Substitutions in a minibinder against endonuclease III

The target is endonuclease III from Pseudomonadota.

Target sequence: MLEQHNGEVPEDRAALEALPGVGRKTANVVLNTAFGWPTIAVDTHIFRVCNRTQFAPGKNVEQVEEKLLKVVPAEFKVDCHHWLILHGRYTCIARKPRCGSCIIEDLCEYKEKVDI

Starting binder sequence: QSEEEREFRKLRILLLLALAHLQRFAEASGDPDSAEEARAFIRFLRRRLSREPSRPTREELTRALRRLVRSARRFLRRMFRRDPRAFERILAA

Structure prediction before any mutation:
């Protein structure tokens, strides 16, 4: 596929899924992160990160989403959703968040930071 | 803190989260040369962020974020071209 596309990644889900080792989830992540296609919802990772950091605090996922839409410039909303999910999954985890290696630790307003 | 300072904090958080995202995929690439190239790019971006004036305008921060995201997307497309499975490893974990 890349050879038939001048070595460029195609901006098309079906074409991405035709690549060896690329499933629907990977194709969607590529389209979202590399090409800026929109994402849809606040999950538990985004909820936790936004409330701990005070980036976009809310009492429920709807409130968090509303604040995210206001603070994140439109052109970065898709990317930001991905950034927040993975940050919550791998760094700002629910139990014993990894604040010692957190790239935004000095900007984070969480009261219960660990290993800093 | 003024409203402007709170907006600057949030824009800096966005930029640093973008860098962390790039670093995560770079570390998962599995190719030593590609991983080192990605780390060098990330060091360049971090150095640029720390060398910005301490009080840039909102417009200047947005422009910097736009440049970094564009560069990050270009890098991510290049990394995916070399190792599509790096994306799957990150998503599966």
């Amino acid at each position: 596929m890349l050879e038939q596309h001048n070595g460029e990644v195609p901006e098309d889900r079906a074409a991405l899924e035709a690549l060896p080792g690329v499933g629907r989830k990977t194709a969607n992540v590529v389209l979202n992160t590399a090409f800026g296609w929109p994402t849809i919802a606040v999950d538990t990772h985004i909820f936790r990160v936004c409330n701990r950091t005070q980036f976009a605090p809310g009492k429920n996922v709807e409130q968090v989403e509303e604040k995210l839409l206001k603070v994140v410039p439109a052109e970065f909303k898709v990317d930001c959703h991905h950034w927040l999910i993975l940050h919550g999954r791998y760094t700002c985890i629910a139990r014993k968040p990894r604040c010692g290696s957190c790239i935004i630790e000095d900007l984070c307003e969480y009261k219960e930071k660990v290993d800093i | 803190q003024s409203e402007e300072e709170r907006e600057f904090r949030k824009l800096r958080i966005l930029l640093l989260l973008a860098l962390a995202h790039l670093q995560r995929f770079a570390e998962a690439s599995g190719d030593p040369d590609s991983a080192e190239e990605a780390r060098a790019f990330i060091r360049f971006l971090r150095r640029r962020l720390s060398r910005e004036p301490s009080r840039p305008t909102r417009e200047e921060l947005t422009r910097a974020l736009r440049r970094l995201v564009r560069s990050a997307r270009r890098f991510l497309r290049r990394m995916f071209r070399r190792d599509p499975r790096a994306f799957e490893r990150i998503l599966a974990a």

All structures and outcomes here are computational predictions, not experimental measurements.

The first trial is L17A, in the binder's first helix, where the leucine rests against the target's W83 and H87. The calculation strongly disfavors it, and the starting design remains the current lead. The variant has no reliable pose from which to read contacts, but alanine is probably too short to cover these two rings.

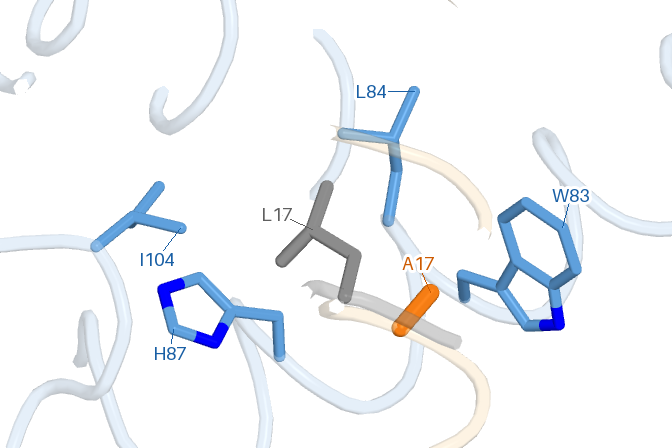
L17A laid onto the earlier pose near target W83, L84, H87 and I104, with the old side chain gray, the new one orange and target residues blue. The close-ups each come from a single predicted structure, whose polar contacts are dashed; the text counts only contacts that most of the models share.

Trial 2 makes A20E, one turn along, where the binder's alanine only grazes target I103. This is expected to help, and the variant becomes the current lead. The glutamate lies against the target's I103 and H87 and hydrogen bonds to its H87 and T91. A larger, polar side chain seems to suit this partly polar patch, though the hydrogen bonds need not be the reason.

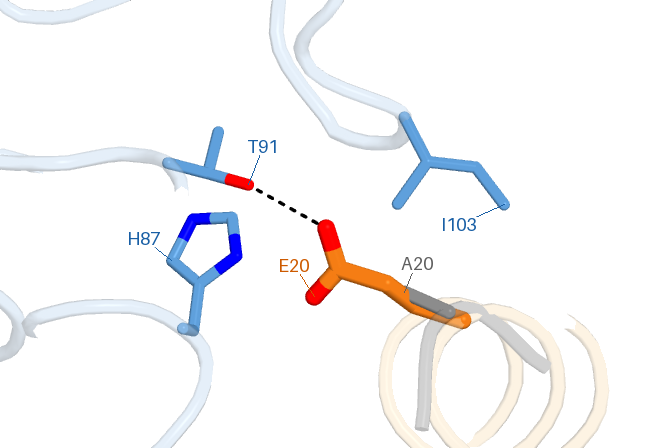
A20E with target H87, T91 and I103.

Trial 3 pairs L14P with Q23L. Binder L14 sits on target C80 and W83, while binder Q23 has no lasting partner. The pair is disfavored by the calculation. The proline touches only target F55, and the new leucine stays off the interface. Lost packing and a proline within a helix are plausible causes, but the two substitutions are not separated.

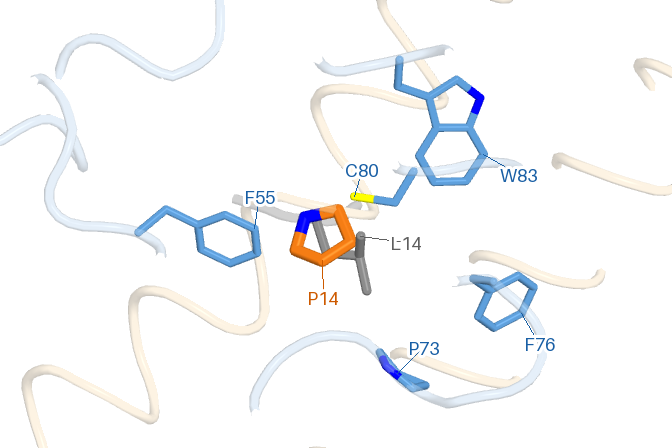
L14P with target F55, P73, F76, C80 and W83.

In trial 4, E20D shortens the binder glutamate that meets target H87, T91 and I103. The calculation is essentially indifferent, so E20 stays. Aspartate keeps the I103 contact and loses both hydrogen bonds, which suggests that they contribute little.

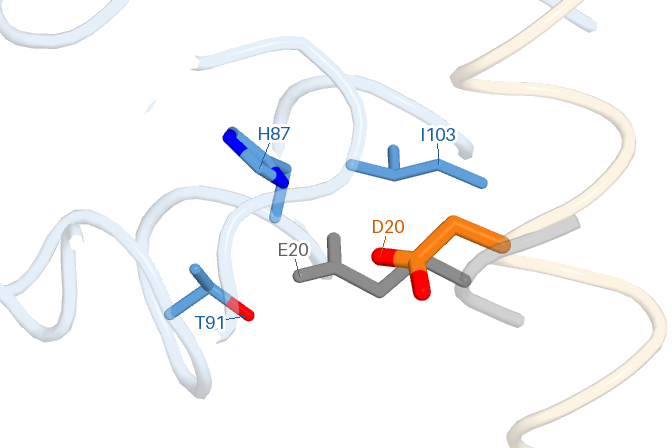
E20D with target H87, T91 and I103, the old binder laid onto the new pose.

Trial 5, E20K, reverses the charge of the same side chain. Again no real change is expected, and the current lead stands. Lysine also touches only target I103. Either charge is tolerated, and what the three side chains share is polarity and some packing on that isoleucine.

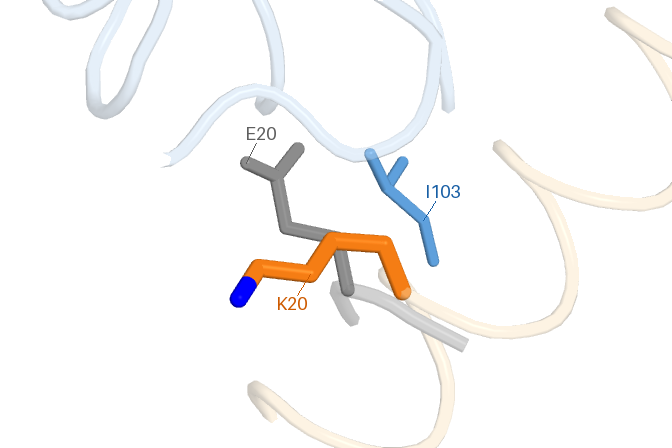
E20K with target I103, the old binder laid onto the new pose.

Trial 6 is H21S, replacing a binder histidine that leans on target W83. It is strongly favored by the calculation and is carried forward. Serine still touches W83, and the binder's third helix gains contacts: T62 with target F76, V69 with target D79 and L76 with target A34. Binder L14 loses target C80. Removing a bulky ring beside the tryptophan may let the helices settle more closely.

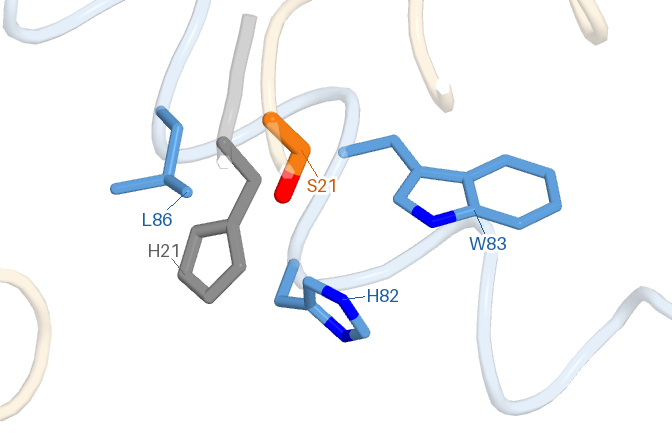
H21S with target H82, W83 and L86, the old binder laid onto the new pose.

Trial 7 combines L14V and A92H. Binder L14 now lies among target F55, V72 and W83, and A92, near the binder's end, brushes target K25 and R89. Together they are expected to hurt badly. Valine loses V72, the histidine only skims R89, and several third-helix contacts disappear. A short, branched side chain may fit poorly at position 14, although the histidine could share the blame.

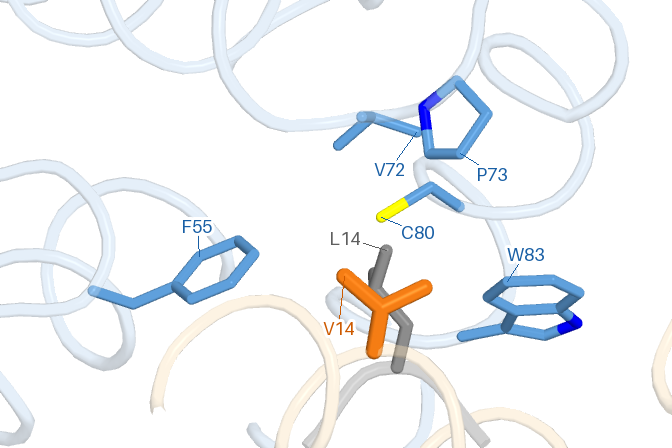
L14V with target F55, V72, P73, C80 and W83.

Trial 8 makes R73A in the binder's third helix, where the arginine touches target A34 and forms a salt bridge with target D79. The result is about even, and the current lead keeps its arginine. Alanine nestles against the target's F76, D79 and W83, and this packing may compensate for the missing salt bridge.

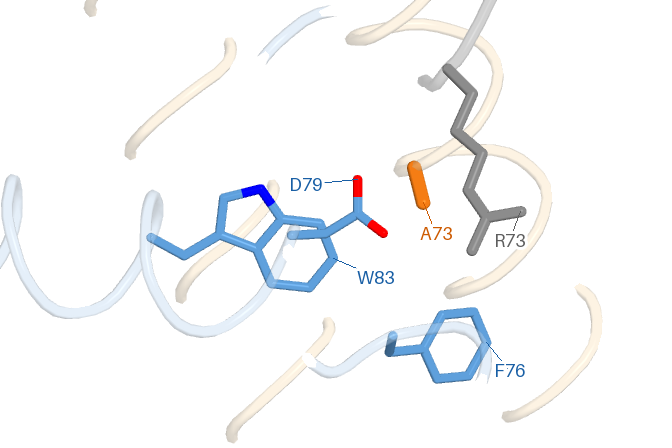
R73A with target F76, D79 and W83, the old binder laid onto the new pose.

Trial 9 replaces that same D79 partner with asparagine, R73N. The calculation disfavors it. Asparagine hydrogen bonds to target D79, but the pose shifts, and binder T62, L65 and V69 lose their contacts with target F76, W83 and D79, respectively. Since alanine is tolerated, the likely trouble is the displaced helix more than the lost charge.

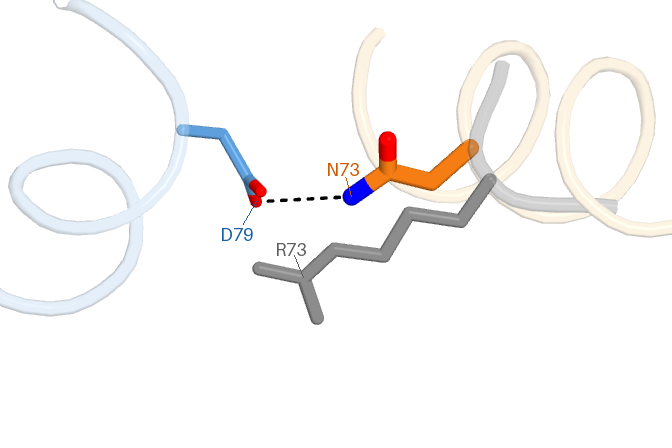
R73N with target D79, the old binder laid onto the new pose.

Trial 10 joins L14A to E88D. Binder L14 contacts target F55, V72 and W83, and E88, in the binder's fourth helix, hydrogen bonds to target T26. This combination is expected to hurt. Alanine retains only F55, and aspartate finds no stable partner. Both side chains appear to fall short, and either could account for the cost.

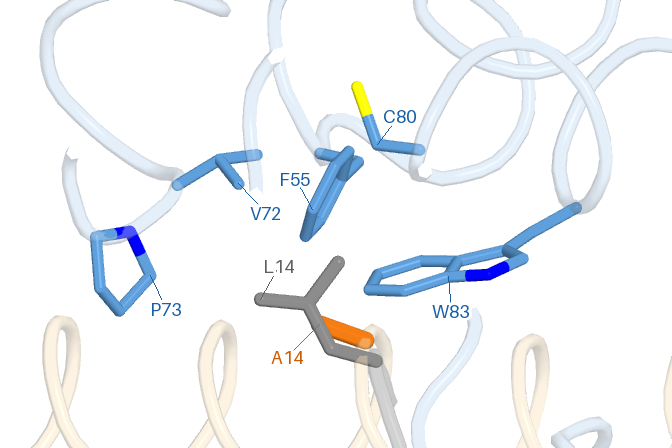
L14A with target F55, V72, P73, C80 and W83.

In trial 11, L65A trims a third-helix leucine that lies against target F76 and W83. The calculation disfavors this heavily. Alanine reaches F76 alone, and binder T62 and R66 both come away from that ring. The leucine probably anchors this stretch of helix by spanning the two aromatics.

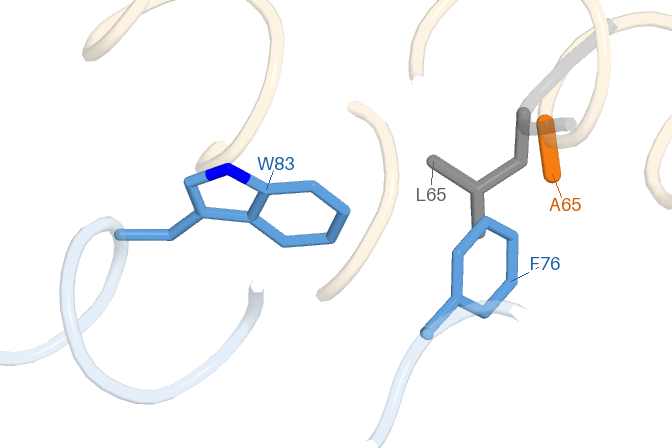
L65A with target F76 and W83.

Trial 12, L65V, puts a medium-sized hydrophobic residue in place of the same leucine. It is also disfavored, though less severely. Valine holds neither target F76 nor W83, so hydrophobicity without leucine's reach seems insufficient. The contacts do not explain why it fares better than alanine.

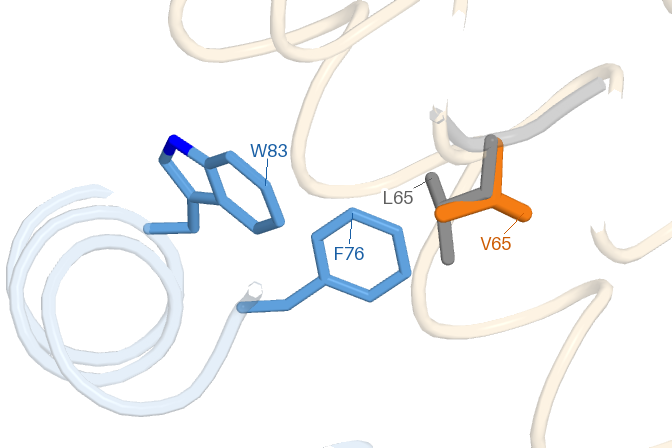
L65V with target F76 and W83.

Trial 13 makes E20T and R66K. Binder E20 meets target H87, T91 and I103, while binder R66 lies on target E75 and F76, with a salt bridge to E75. A large penalty is expected. Lysine preserves the arginine's contacts, and threonine keeps only I103, just as the tolerated aspartate and lysine do at position 20. Threonine's weak helix preference could matter, but these contacts leave the result unexplained and neither substitution is isolated.

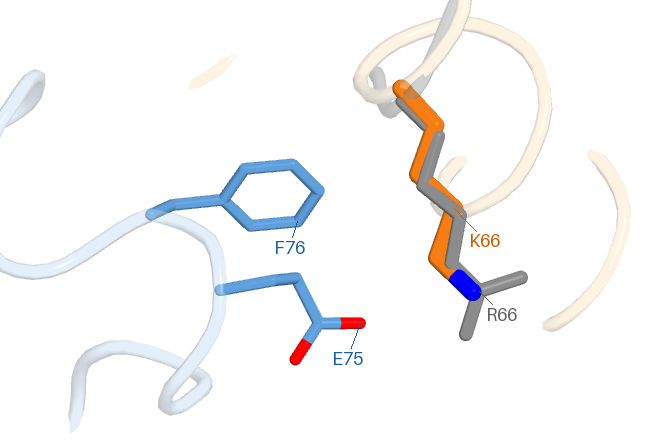
R66K with target E75 and F76.

Trial 14 brings together E20G and L65V, at binder residues that contact target H87, T91 and I103 on one side and target F76 and W83 on the other. The calculation comes out strongly against it. Neither new residue keeps a contact, and the pose moves. Because L65V alone costs less, glycine probably adds to the damage by giving up I103 and loosening the helix.

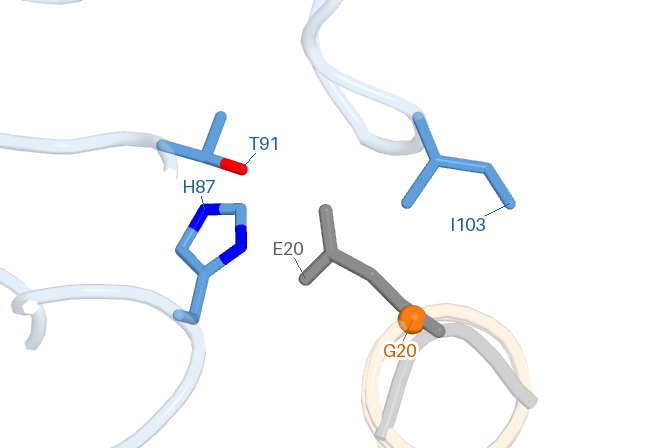
E20G with target H87, T91 and I103.

Trial 15 is L17K, at a binder leucine that in the current lead rests on target H87 and I104. It is expected to hurt a great deal. Lysine keeps both contacts, adds target W83 and even hydrogen bonds to H87, while binder F25, T62 and R66 each lose a contact. Burying a charge in this largely hydrophobic site probably costs more than the hydrogen bond returns.

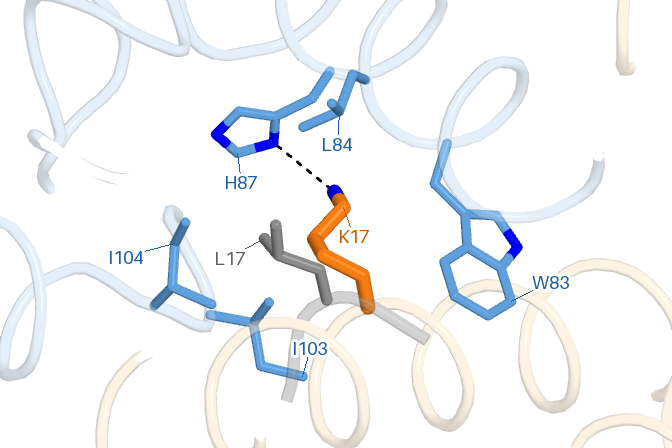
L17K with target W83, L84, H87, I103 and I104.

Trial 16 pairs R81M with L91P. Binder R81 touches target L2 and forms a salt bridge with target E8; binder L91 packs against target V29 and L86, its backbone hydrogen bonded to target R89. The pair is disfavored. Methionine leaves the interface, and proline touches L86 and R89 but loses V29 and the backbone bond. Binder I90 also loses its backbone bond to target Y90. Proline may distort this helix end, though the lost salt bridge could matter too.

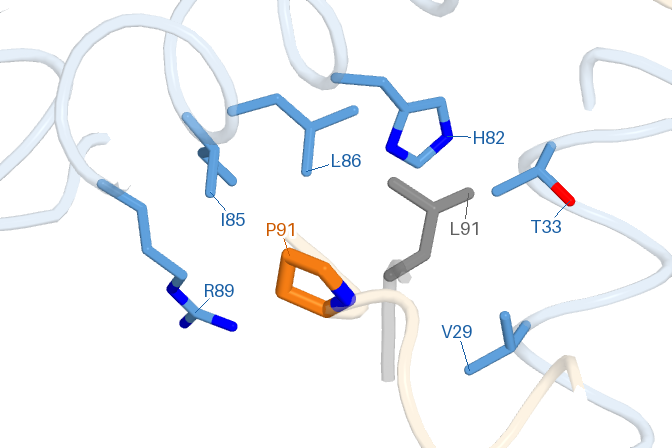
L91P with target V29, T33, H82, I85, L86 and R89.

Trial 17 makes P53R and L91F. Binder P53 is in a loop with no regular target contact, and binder L91 meets target V29, L86 and R89. The calculation favors the pair, and both substitutions enter the current lead. The arginine makes no lasting contact either, whereas phenylalanine keeps V29 and L86, adds target I85, and makes a backbone hydrogen bond to target K25 in place of R89. Fuller hydrophobic packing is the likelier explanation, but neither substitution is tested alone.

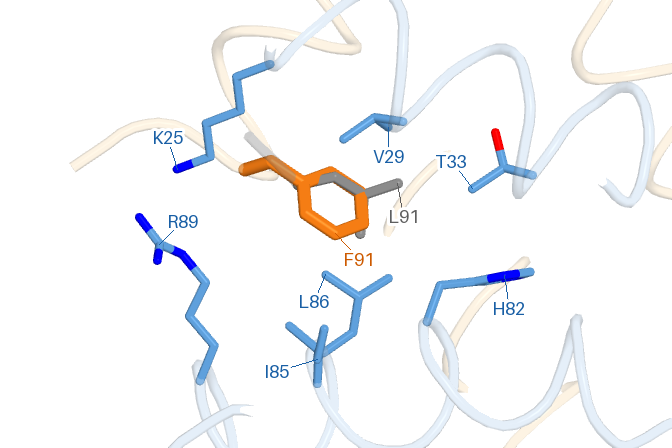
L91F with target K25, V29, T33, H82, I85, L86 and R89.

Trial 18 combines K10P and L14M in the first helix. Binder K10 lies on target F55 and V71, and binder L14 on target F55, V72 and W83. These substitutions are strongly disfavored by the calculation. Both new residues keep the old contacts, and methionine adds target P73 and C80, but binder F25, R73 and L76 lose contacts with the target's T33 to F35 stretch. Proline may disturb the helix, although an effect of the methionine cannot be excluded.

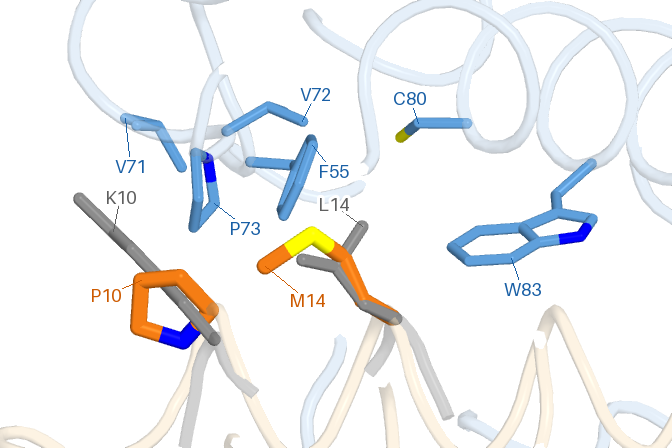
L14M and K10P with target F55, V71, V72, P73, C80 and W83.

The best design overall is the one from trial 17. It carries A20E, H21S, P53R and L91F, and the calculation favors it far above the start, with a confidently predicted interface.

Final binder sequence: QSEEEREFRKLRILLLLALESLQRFAEASGDPDSAEEARAFIRFLRRRLSRERSRPTREELTRALRRLVRSARRFLRRMFRRDPRAFERIFAA

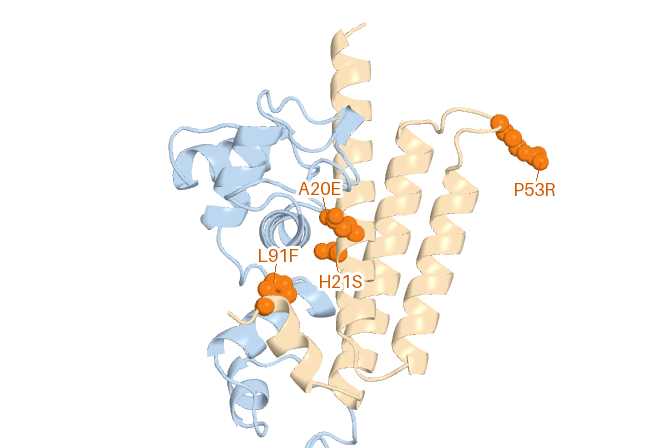
The final complex, with the target pale blue, the binder pale orange and side chains that differ from the start as orange spheres.

The predictions favor hydrophobic side chains of the right reach around the target's W83 and its neighbors. That means leucine at binder position 17, against target H87 and I104, and at 65, across target F76 and W83. Leucine also looks appropriate at 14, although every change there comes with a second substitution. At binder position 21, beside target W83, a small serine is much preferred to histidine, and at 91 phenylalanine appears to suit target V29, I85 and L86. Binder I13 and F80 also sit in hydrophobic patches of the target, but are untested.

Polar positions allow more freedom. Binder position 20, next to target I103, accepts glutamate, aspartate or lysine, and 73, facing target D79, accepts arginine or alanine but does worse with asparagine. The predictions argue against shortening binder L17 or L65, placing lysine at 17 and, less certainly, putting proline or glycine into the contacting helices. An added hydrogen bond or contact is not expected to help if the surrounding packing suffers for it.